A phenylalanine on a surface loop is the landmark of this site, with side chains from both a strand and a helix of the starting binder gathered around its ring. The target is NAC domain-containing protein 72-like from Cucurbita, and the binder is a 68-residue minibinder.

Target sequence: MDSHDCPLLPVGVRFKPTDPQLLQYLHWKIHGQPYFKRAVLDCDLYGEMEPWEIWLRFGGIDGEHLYFFTKLKRSTNNSGRLSAHINRKVGLANGTWSGENSASPIFATKTDNTIIGYCKRFRYENVQLPERHGEWIMHEYSLHQDSIQQAVDLDYVLCRFKKNERLKRKLQKDLEEQQHSKRRMTT

Starting binder: MSDDERVRAEAIELIDALRGYGFELDEDEVVEWLRLALRGEYERLTEVEREFVRIYRRVAKAQAAQRQ

This is the structural model for those sequences.
């Protein structure tokens, strides 16, 4: 596959959407309306692909984000009814997207208190793979029910996906300190 | 108005339209895309660049119809 050789956007073009713009993309997706398909792709972030496999497959670039539409996976309780619990397992090696805080509301504008959606932050966690634990950050965007005027599939979300640059910088520093302590370097 | 000045005015309109879709574009790149499109040299544009030009034409057509 040639996914790592296909840049999504040409030189001089950056996709820098605001949170309301991301919700607008999600609205277009849910209502079957046209949108710029290379900006937000379809990928199951709660599926069998590991986060690093997704990153490579879709041409992730350090310091940038990838954006995906994903459908939430609801559990079924013992009575056979759909639970409010969302299954956020990822990959085949016991990884999860673990939530760190409550959902943050997104407002239509900075001066308008109308809530149009929510953003939840998740971190990839896998205690069985310590070299991968914490490497990935994902923000999950959902529409507010009141901002939807037709019966649509509310289980679609938009996910903003990136490497955890804070952890990457820490690991880089630790390697540099280890090399310095092993070797006496003169200027 | 020279053709170069006309193309740059159209490039500014395209950049403004695409900002509404979350994109930030360089003016010189857009000018080149529009020059190629006006010459009919679409094979020299990437598929993404052609898609941006289509978005602009849709917006310009809608604005022209509104003024009629």
């Amino acid at each position: 596959m040639d996914s790592h050789d296909c840049p999504l956007l040409p030189v001089g073009v950056r996709f820098k959407p605001t949170d309301p713009q991301l919700l607008q993309y999600l609205h277009w997706k849910i209502h079957g309306q046209p949108y710029f398909k290379r900006a937000v792709l379809d990928c199951d972030l709660y599926g069998e692909m590991e986060p690093w496999e997704i990153w490579l497959r879709f041409g992730g670039i350090d310091g940038e984000h990838l954006y995906f539409f994903t459908k939430l996976k609801r559990s079924t309780n013992n009575s056979g009814r759909l639970s409010a619990h969302i299954n956020r397992k990822v990959g085949l090696a016991n990884g999860t997207w673990s939530g760190e805080n409550s959902a943050s509301p997104i407002f239509a504008t900075k001066t308008d208190n109308t809530i149009i959606g929510y953003c939840k932050r998740f971190r990839y966690e896998n205690v069985q793979l310590p070299e991968r634990h914490g490497e990935w950050i994902m923000h999950e965007y959902s529409l507010h029910q009141d901002s939807i005027q037709q019966a649509v599939d509310l289980d679609y979300v938009l996910c903003r996906f990136k490497k955890n640059e804070r952890l990457k910088r820490k690991l880089q520093k630790d390697l540099e300190e280890q090399q310095h302590s092993k070797r006496r370097m003169t200027t | 108005m020279s053709d170069d000045e006309r193309v740059r005015a159209e490039a500014i309109e395209l950049i403004d339209a695409l900002r509404g879709y979350g994109f930030e574009l360089d003016e010189d790149e857009v000018v080149e895309w529009l020059r190629l499109a006006l010459r009919g040299e679409y094979e020299r544009l990437t598929e993404v660049e052609r898609e941006f030009v289509r978005i602009y034409r849709r917006v310009a057509k809608a604005q022209a119809a509104q003024r009629q």

That phenylalanine is target F36. Nearby, binder residues 22 to 26 pair backbone to backbone with target G12, R14 and K16. All structures and binding effects described here are computed, not measured. Each design makes substitutions in the template, meaning the best binder so far.

## Design 1: Y21L+V48P+E51G

Binder Y21 touches target W28 and makes a backbone hydrogen bond to target Y25. Binder V48 meets target P10, F36 and R38, and binder E51 also meets F36. The model estimates that these substitutions leave binding about unchanged, so the template stays.

L21 keeps the tyrosine's contacts, P48 lies against target L8 and P10, and G51 loses touch. New contacts from binder F52 and Y56 may offset the losses.

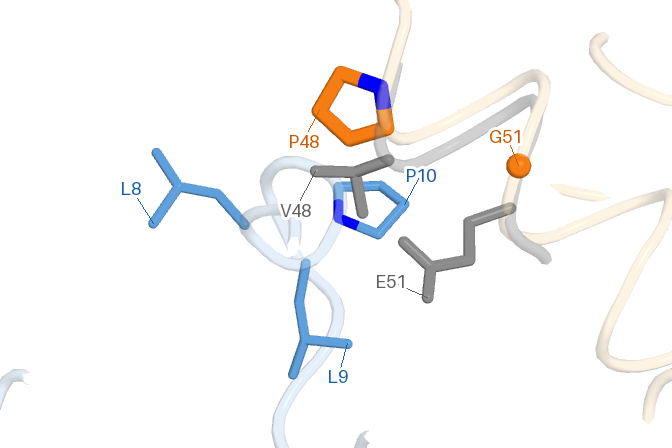
V48P+E51G near target L8, L9 and P10, with the old binder overlaid on the new pose; old side chains are gray, new ones orange and target residues blue. Each close-up shows one of several predicted models, with close polar atoms joined by dashes; some don't hold up in repeat predictions, and the text doesn't count them.

## Design 2: G22Q+E24D

Binder G22 and E24 pair with the backbones of target K16 and R14, respectively. Relative to the template, G22Q+E24D makes the predicted interaction much weaker.

No reliable bound structure emerges. Glycine may allow a backbone shape that the pairing needs, although either substitution could be responsible.

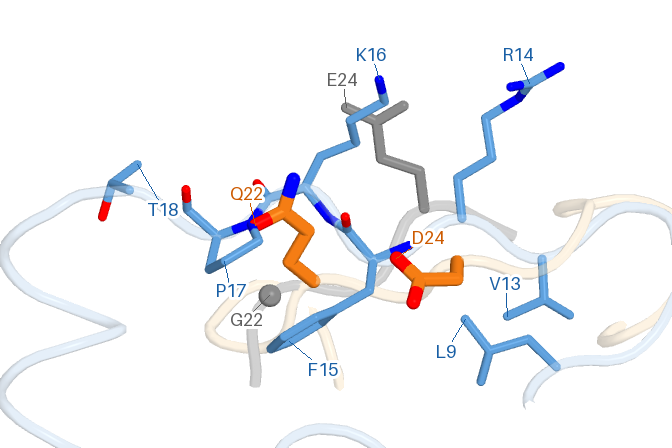
G22Q+E24D laid onto the earlier pose, beside target R14, F15 and K16.

## Design 3: V48T+I55Y

In the binder's third helix, V48 and I55 both touch target F36, and V48 also reaches target P10 and R38. With V48T+I55Y introduced, predicted affinity rises, and this becomes the template.

T48 sits against target L9 and P10, while Y55 spans target F36 and R38. An aromatic ring can lie against both phenylalanine and arginine, which may help, but threonine's share cannot be separated out.

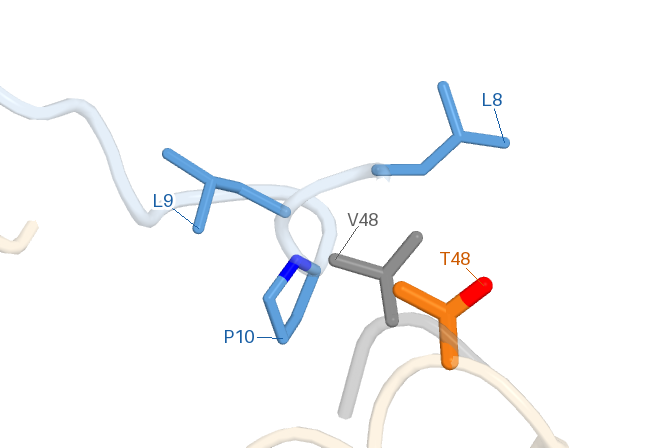
V48T near target L8, L9 and P10, with the old binder overlaid on the new pose.

## Design 4: G22D+E24R+L25H

Binder G22 and E24 pair with the target backbone, and binder L25 rests on target V13. For this combination, computed binding is far lower.

The model cannot place the binder with confidence. Losing glycine, reversing a charge and making a nonpolar contact more polar could each disturb the pairing.

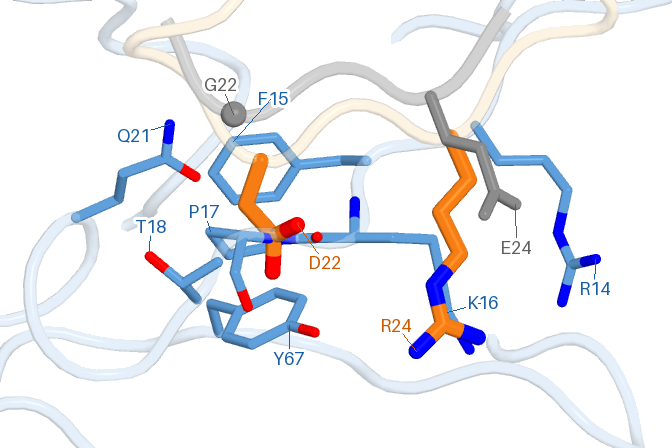
G22D+E24R laid onto the earlier pose, near target R14, K16 and Q21.

## Design 5: R19Y+E24D+E49L

Binder R19 bonds through its backbone to target Q21, binder E24 engages target R14 and K16, and binder E49 touches target P10. This form is predicted to grip the target much less tightly.

All those contacts survive, so they explain little. Aspartate may be at fault, since it is shorter than glutamate and generally less suited to strands, but E49L could also contribute.

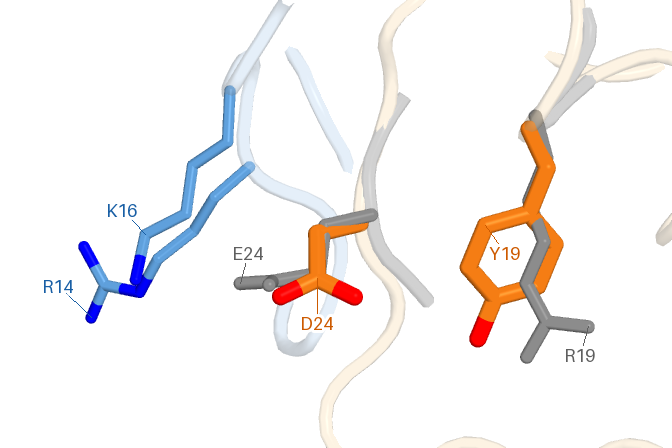
E24D+R19Y, shown with target R14 and K16.

## Design 6: R19Y+Q63Y

Binder R19 bonds to target Q21, while binder Q63 touches target W28 and hydrogen-bonds to the backbone of target P34. Swapped into the template, the two tyrosines leave modelled binding about the same, and neither is kept.

Y19 preserves the backbone bond. Y63 retains W28 but loses P34, perhaps balanced by binder Q66 newly bonding to W28. This suggests that R19Y was not the main problem in design 5.

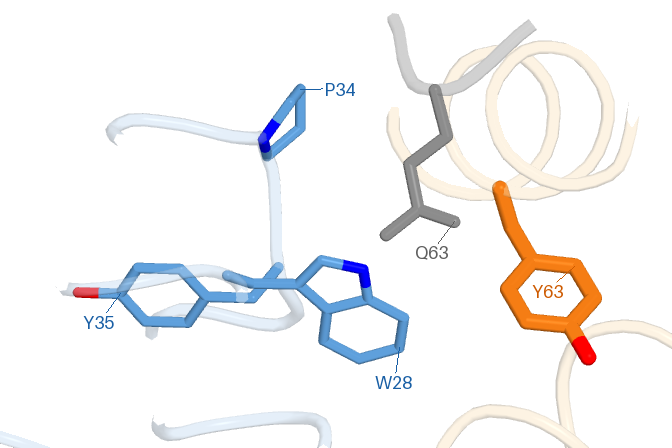
Q63Y beside target W28, P34 and Y35.

## Design 7: G20P+Y21H+E47D

The backbones of binder G20 and Y21 bond to target Q21 and Y25, and the Y21 ring touches target W28 and F36. Binder E47 has no lasting partner. The model estimates that these substitutions boost binding, and all three enter the template.

P20 and H21 keep the loop's contacts, and D47 forms a salt bridge with target R38. That charge pair may help, as may a loop stiffened by proline, but neither effect is isolated.

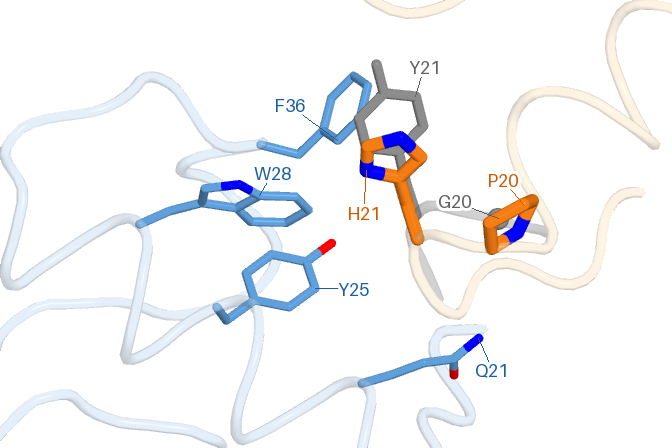
Y21H+G20P among target Q21, Y25, W28 and F36.

## Design 8: D26E+F52L

Binder D26 pairs with the backbone of target G12, and binder F52 lies against target V13 and F36. Compared with the template, D26E+F52L weakens the predicted interaction.

Both new residues keep those partners, but binder L18 and H21 lose target F36. The smaller leucine may support the nonpolar cluster less well, though D26E is not ruled out.

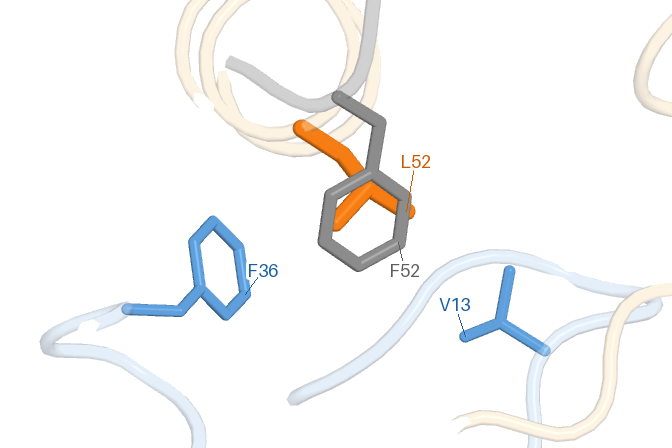
F52L beside target V13 and F36.

## Design 9: L18P+E24D+T46E

Binder L18 touches target F36, binder E24 engages target R14 and K16, and binder T46 grazes target P10. With these substitutions introduced, expected affinity falls sharply.

P18 and E46 make no lasting contact, and D24 keeps its backbone bond but leaves K16. The binder's backbone bonds to target Q21 also vanish. Proline plausibly distorts the first helix, adding to any cost of E24D.

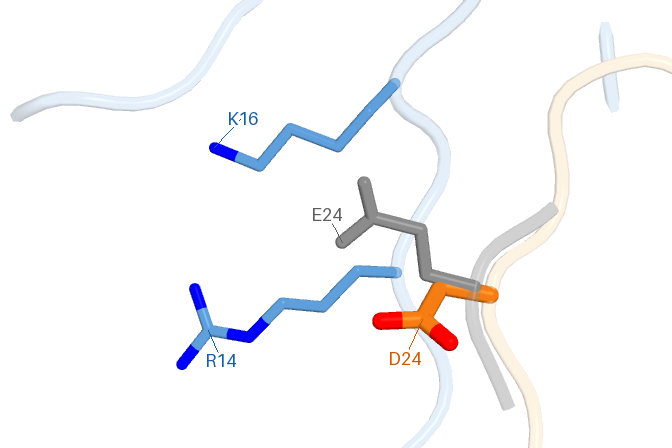
E24D beside target R14 and K16.

## Design 10: H21Y+F23Y

Binder H21 contacts target Y25, W28 and F36, while binder F23 sits among target V13, F15, F36 and A39. For H21Y+F23Y, predicted binding is lower.

Y21 keeps the same partners, but Y23 loses F36, and the salt bridge from binder D47 to target R38 disappears. The hydroxyl of Y23 may fit poorly among these nonpolar neighbors, or histidine may simply suit position 21 better.

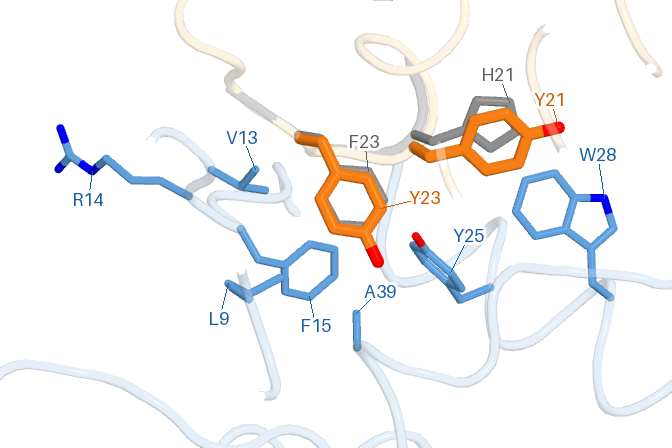
F23Y+H21Y with target V13, F15, Y25, W28 and A39.

## Design 11: E29F+E49I+E51L

These three binder glutamates touch target V11, P10 and F36, respectively. The substituted form is modelled as holding the target far less tightly.

F29 adds target G12, I49 stays on P10, and L51 trades F36 for target R38. Binder L18 and H21 also lose F36. Removing three negative charges may reduce attraction to a site bearing arginines and lysine, outweighing any added nonpolar contact.

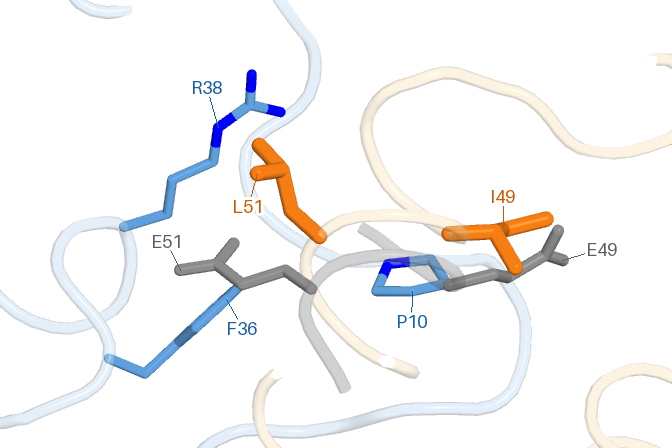
E51L+E49I near target P10, F36 and R38, with the old binder overlaid on the new pose.

## Design 12: G22F+F23W

Binder G22 pairs with target K16, and binder F23 occupies the pocket formed by target V13, F15, F36 and A39. Placed in the template, G22F+F23W severely impairs predicted binding.

There is no dependable pose to inspect. The same happens in designs 2 and 4, which also replace G22, pointing toward a need for glycine there.

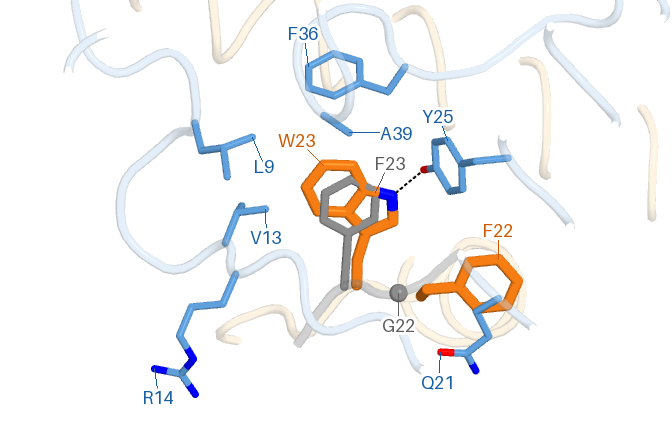
F23W+G22F with target V13, Q21, Y25 and F36.

## Design 13: R19N+Y55I

Binder R19 bonds to target Q21, and binder Y55 rests on target F36. The model estimates that R19N+Y55I greatly diminishes binding.

N19 only brushes Q21. I55 still reaches F36, but binder D47 loses its salt bridge. Together with design 3, this suggests a preference for tyrosine at position 55, although the lost bond at position 19 may matter too.

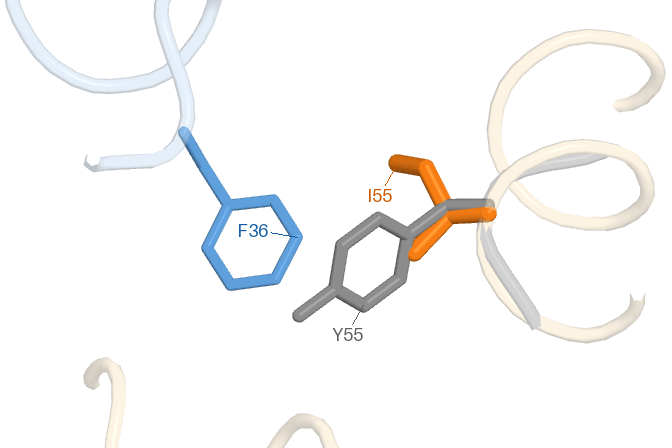
Y55I beside target F36, with the old binder overlaid on the new pose.

## Design 14: F23W+L25I+E49A

Binder F23 sits in the nonpolar pocket, while binder L25 and E49 touch target V13 and P10, respectively. Relative to the template, the predicted interaction is neither clearly stronger nor weaker, so the template stands.

W23 adds contacts with target L9 and R14 and a hydrogen bond to target Y25, while I25 and A49 keep their partners. Losses may cancel these gains, as binder L18 and H21 leave target F36 and the D47 salt bridge breaks.

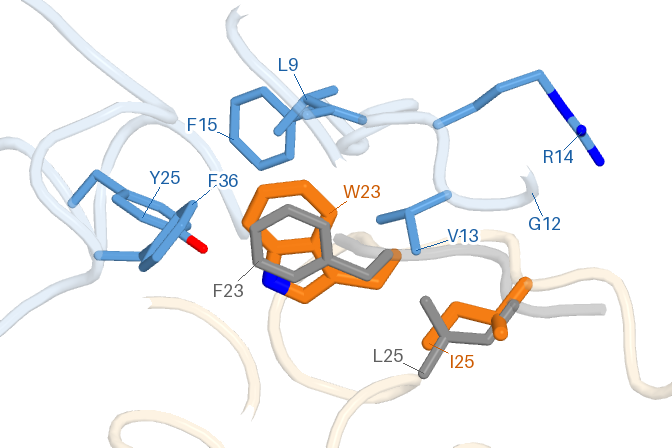
F23W+L25I among target L9, V13, F15, Y25 and F36.

## Design 15: L18A+F23W

Binder L18 and F23 both touch target F36, the latter from within the pocket. With L18A+F23W introduced, computed affinity rises, and this design becomes the template.

A18 makes no lasting target contact. W23 keeps the pocket contacts, reaches target L9 and hydrogen-bonds to target Y25, as tryptophan's ring NH allows. Alanine may leave room for the larger ring, though the other substitutions in design 14 could instead have masked a benefit of tryptophan.

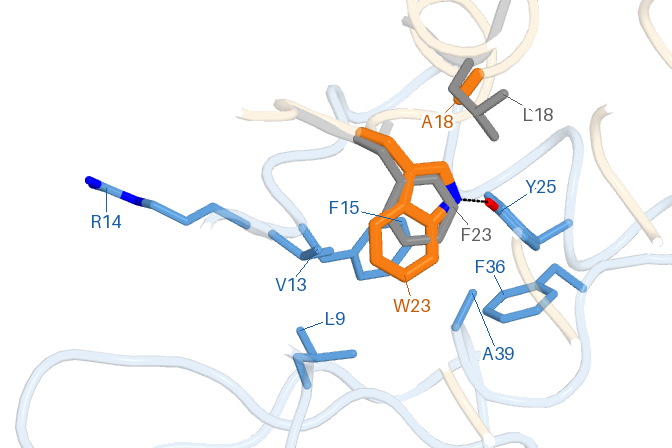
F23W+L18A among target L9, V13, F15, Y25, F36 and A39.

## Design 16: E49Q+E51R

Binder E49 touches target P10, while binder E51 touches target F36 and now forms a salt bridge with target R38. For E49Q+E51R, predicted binding is roughly steady, and the template is unchanged.

Q49 and R51 keep the packing, but R51 puts a positive charge near R38. Binder D47 regains its bridge to that arginine, which may compensate.

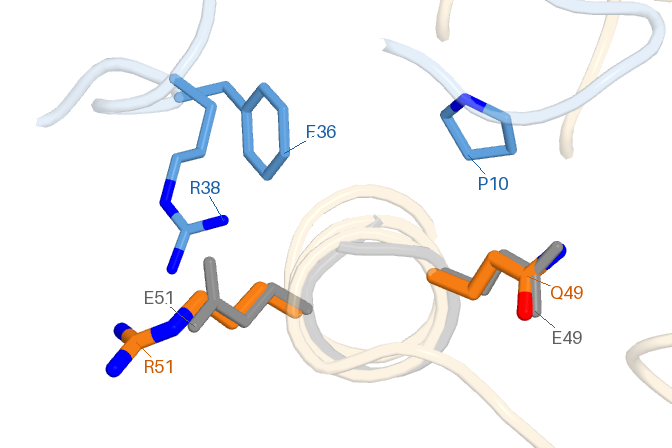
E51R+E49Q near target P10, F36 and R38.

## Design 17: H21F+E29D

Binder H21 contacts target Y25 and W28, and binder E29 touches target V11. The H21F+E29D form is expected to grip the target much less tightly.

F21 keeps its partners, D29 only skims target V11 and G12, and binder W23 loses its hydrogen bond to target Y25. Histidine may help preserve that bond's geometry, but E29D could share the blame.

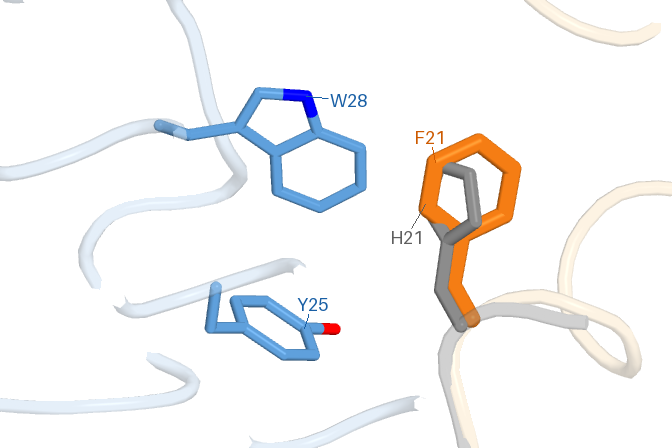
H21F beside target Y25 and W28.

## The resulting binder and its target

The best binder is design 15, which carries L18A+G20P+Y21H+F23W+E47D+V48T+I55Y. Its interface is modelled with confidence, and its predicted binding is far better than that of the starting binder.

Final binder: MSDDERVRAEAIELIDAARPHGWELDEDEVVEWLRLALRGEYERLTDTEREFVRYYRRVAKAQAAQRQ

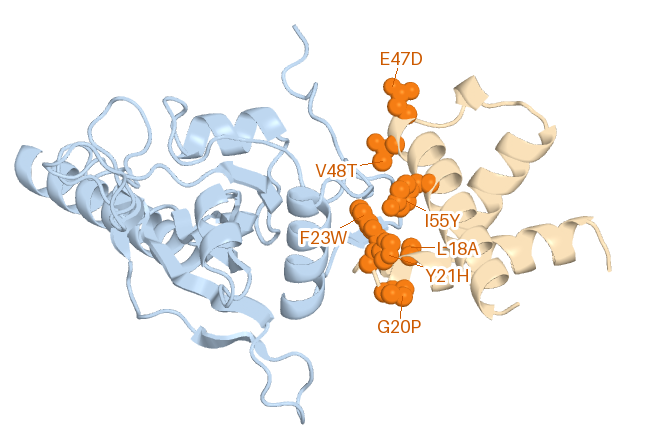
The whole final complex, with the target pale blue, the binder pale orange and side chains that differ from the start as orange spheres.

The predictions favor a binder that pairs its backbone with target G12, R14 and K16, using glycine at position 22, glutamate at 24 and a nonpolar side chain at 25. At binder position 23 they favor tryptophan, accompanied by alanine at 18, to fill the pocket and bond to target Y25. Proline at 20 and histidine at 21 suit the binder loop facing target Q21, Y25 and W28.

On the binder's third helix, the predictions favor aromatic rings at 52 and 55 against target F36, a small residue such as threonine at 48 beside target P10, and an acid at 47 or 51 within reach of target R38.

They disfavor designs that replace binder G22, shorten E24, put proline at 18, exchange H21 for phenylalanine or tyrosine, or turn several interface glutamates nonpolar at once. Because every design combines substitutions, each preference at a single position remains an inference.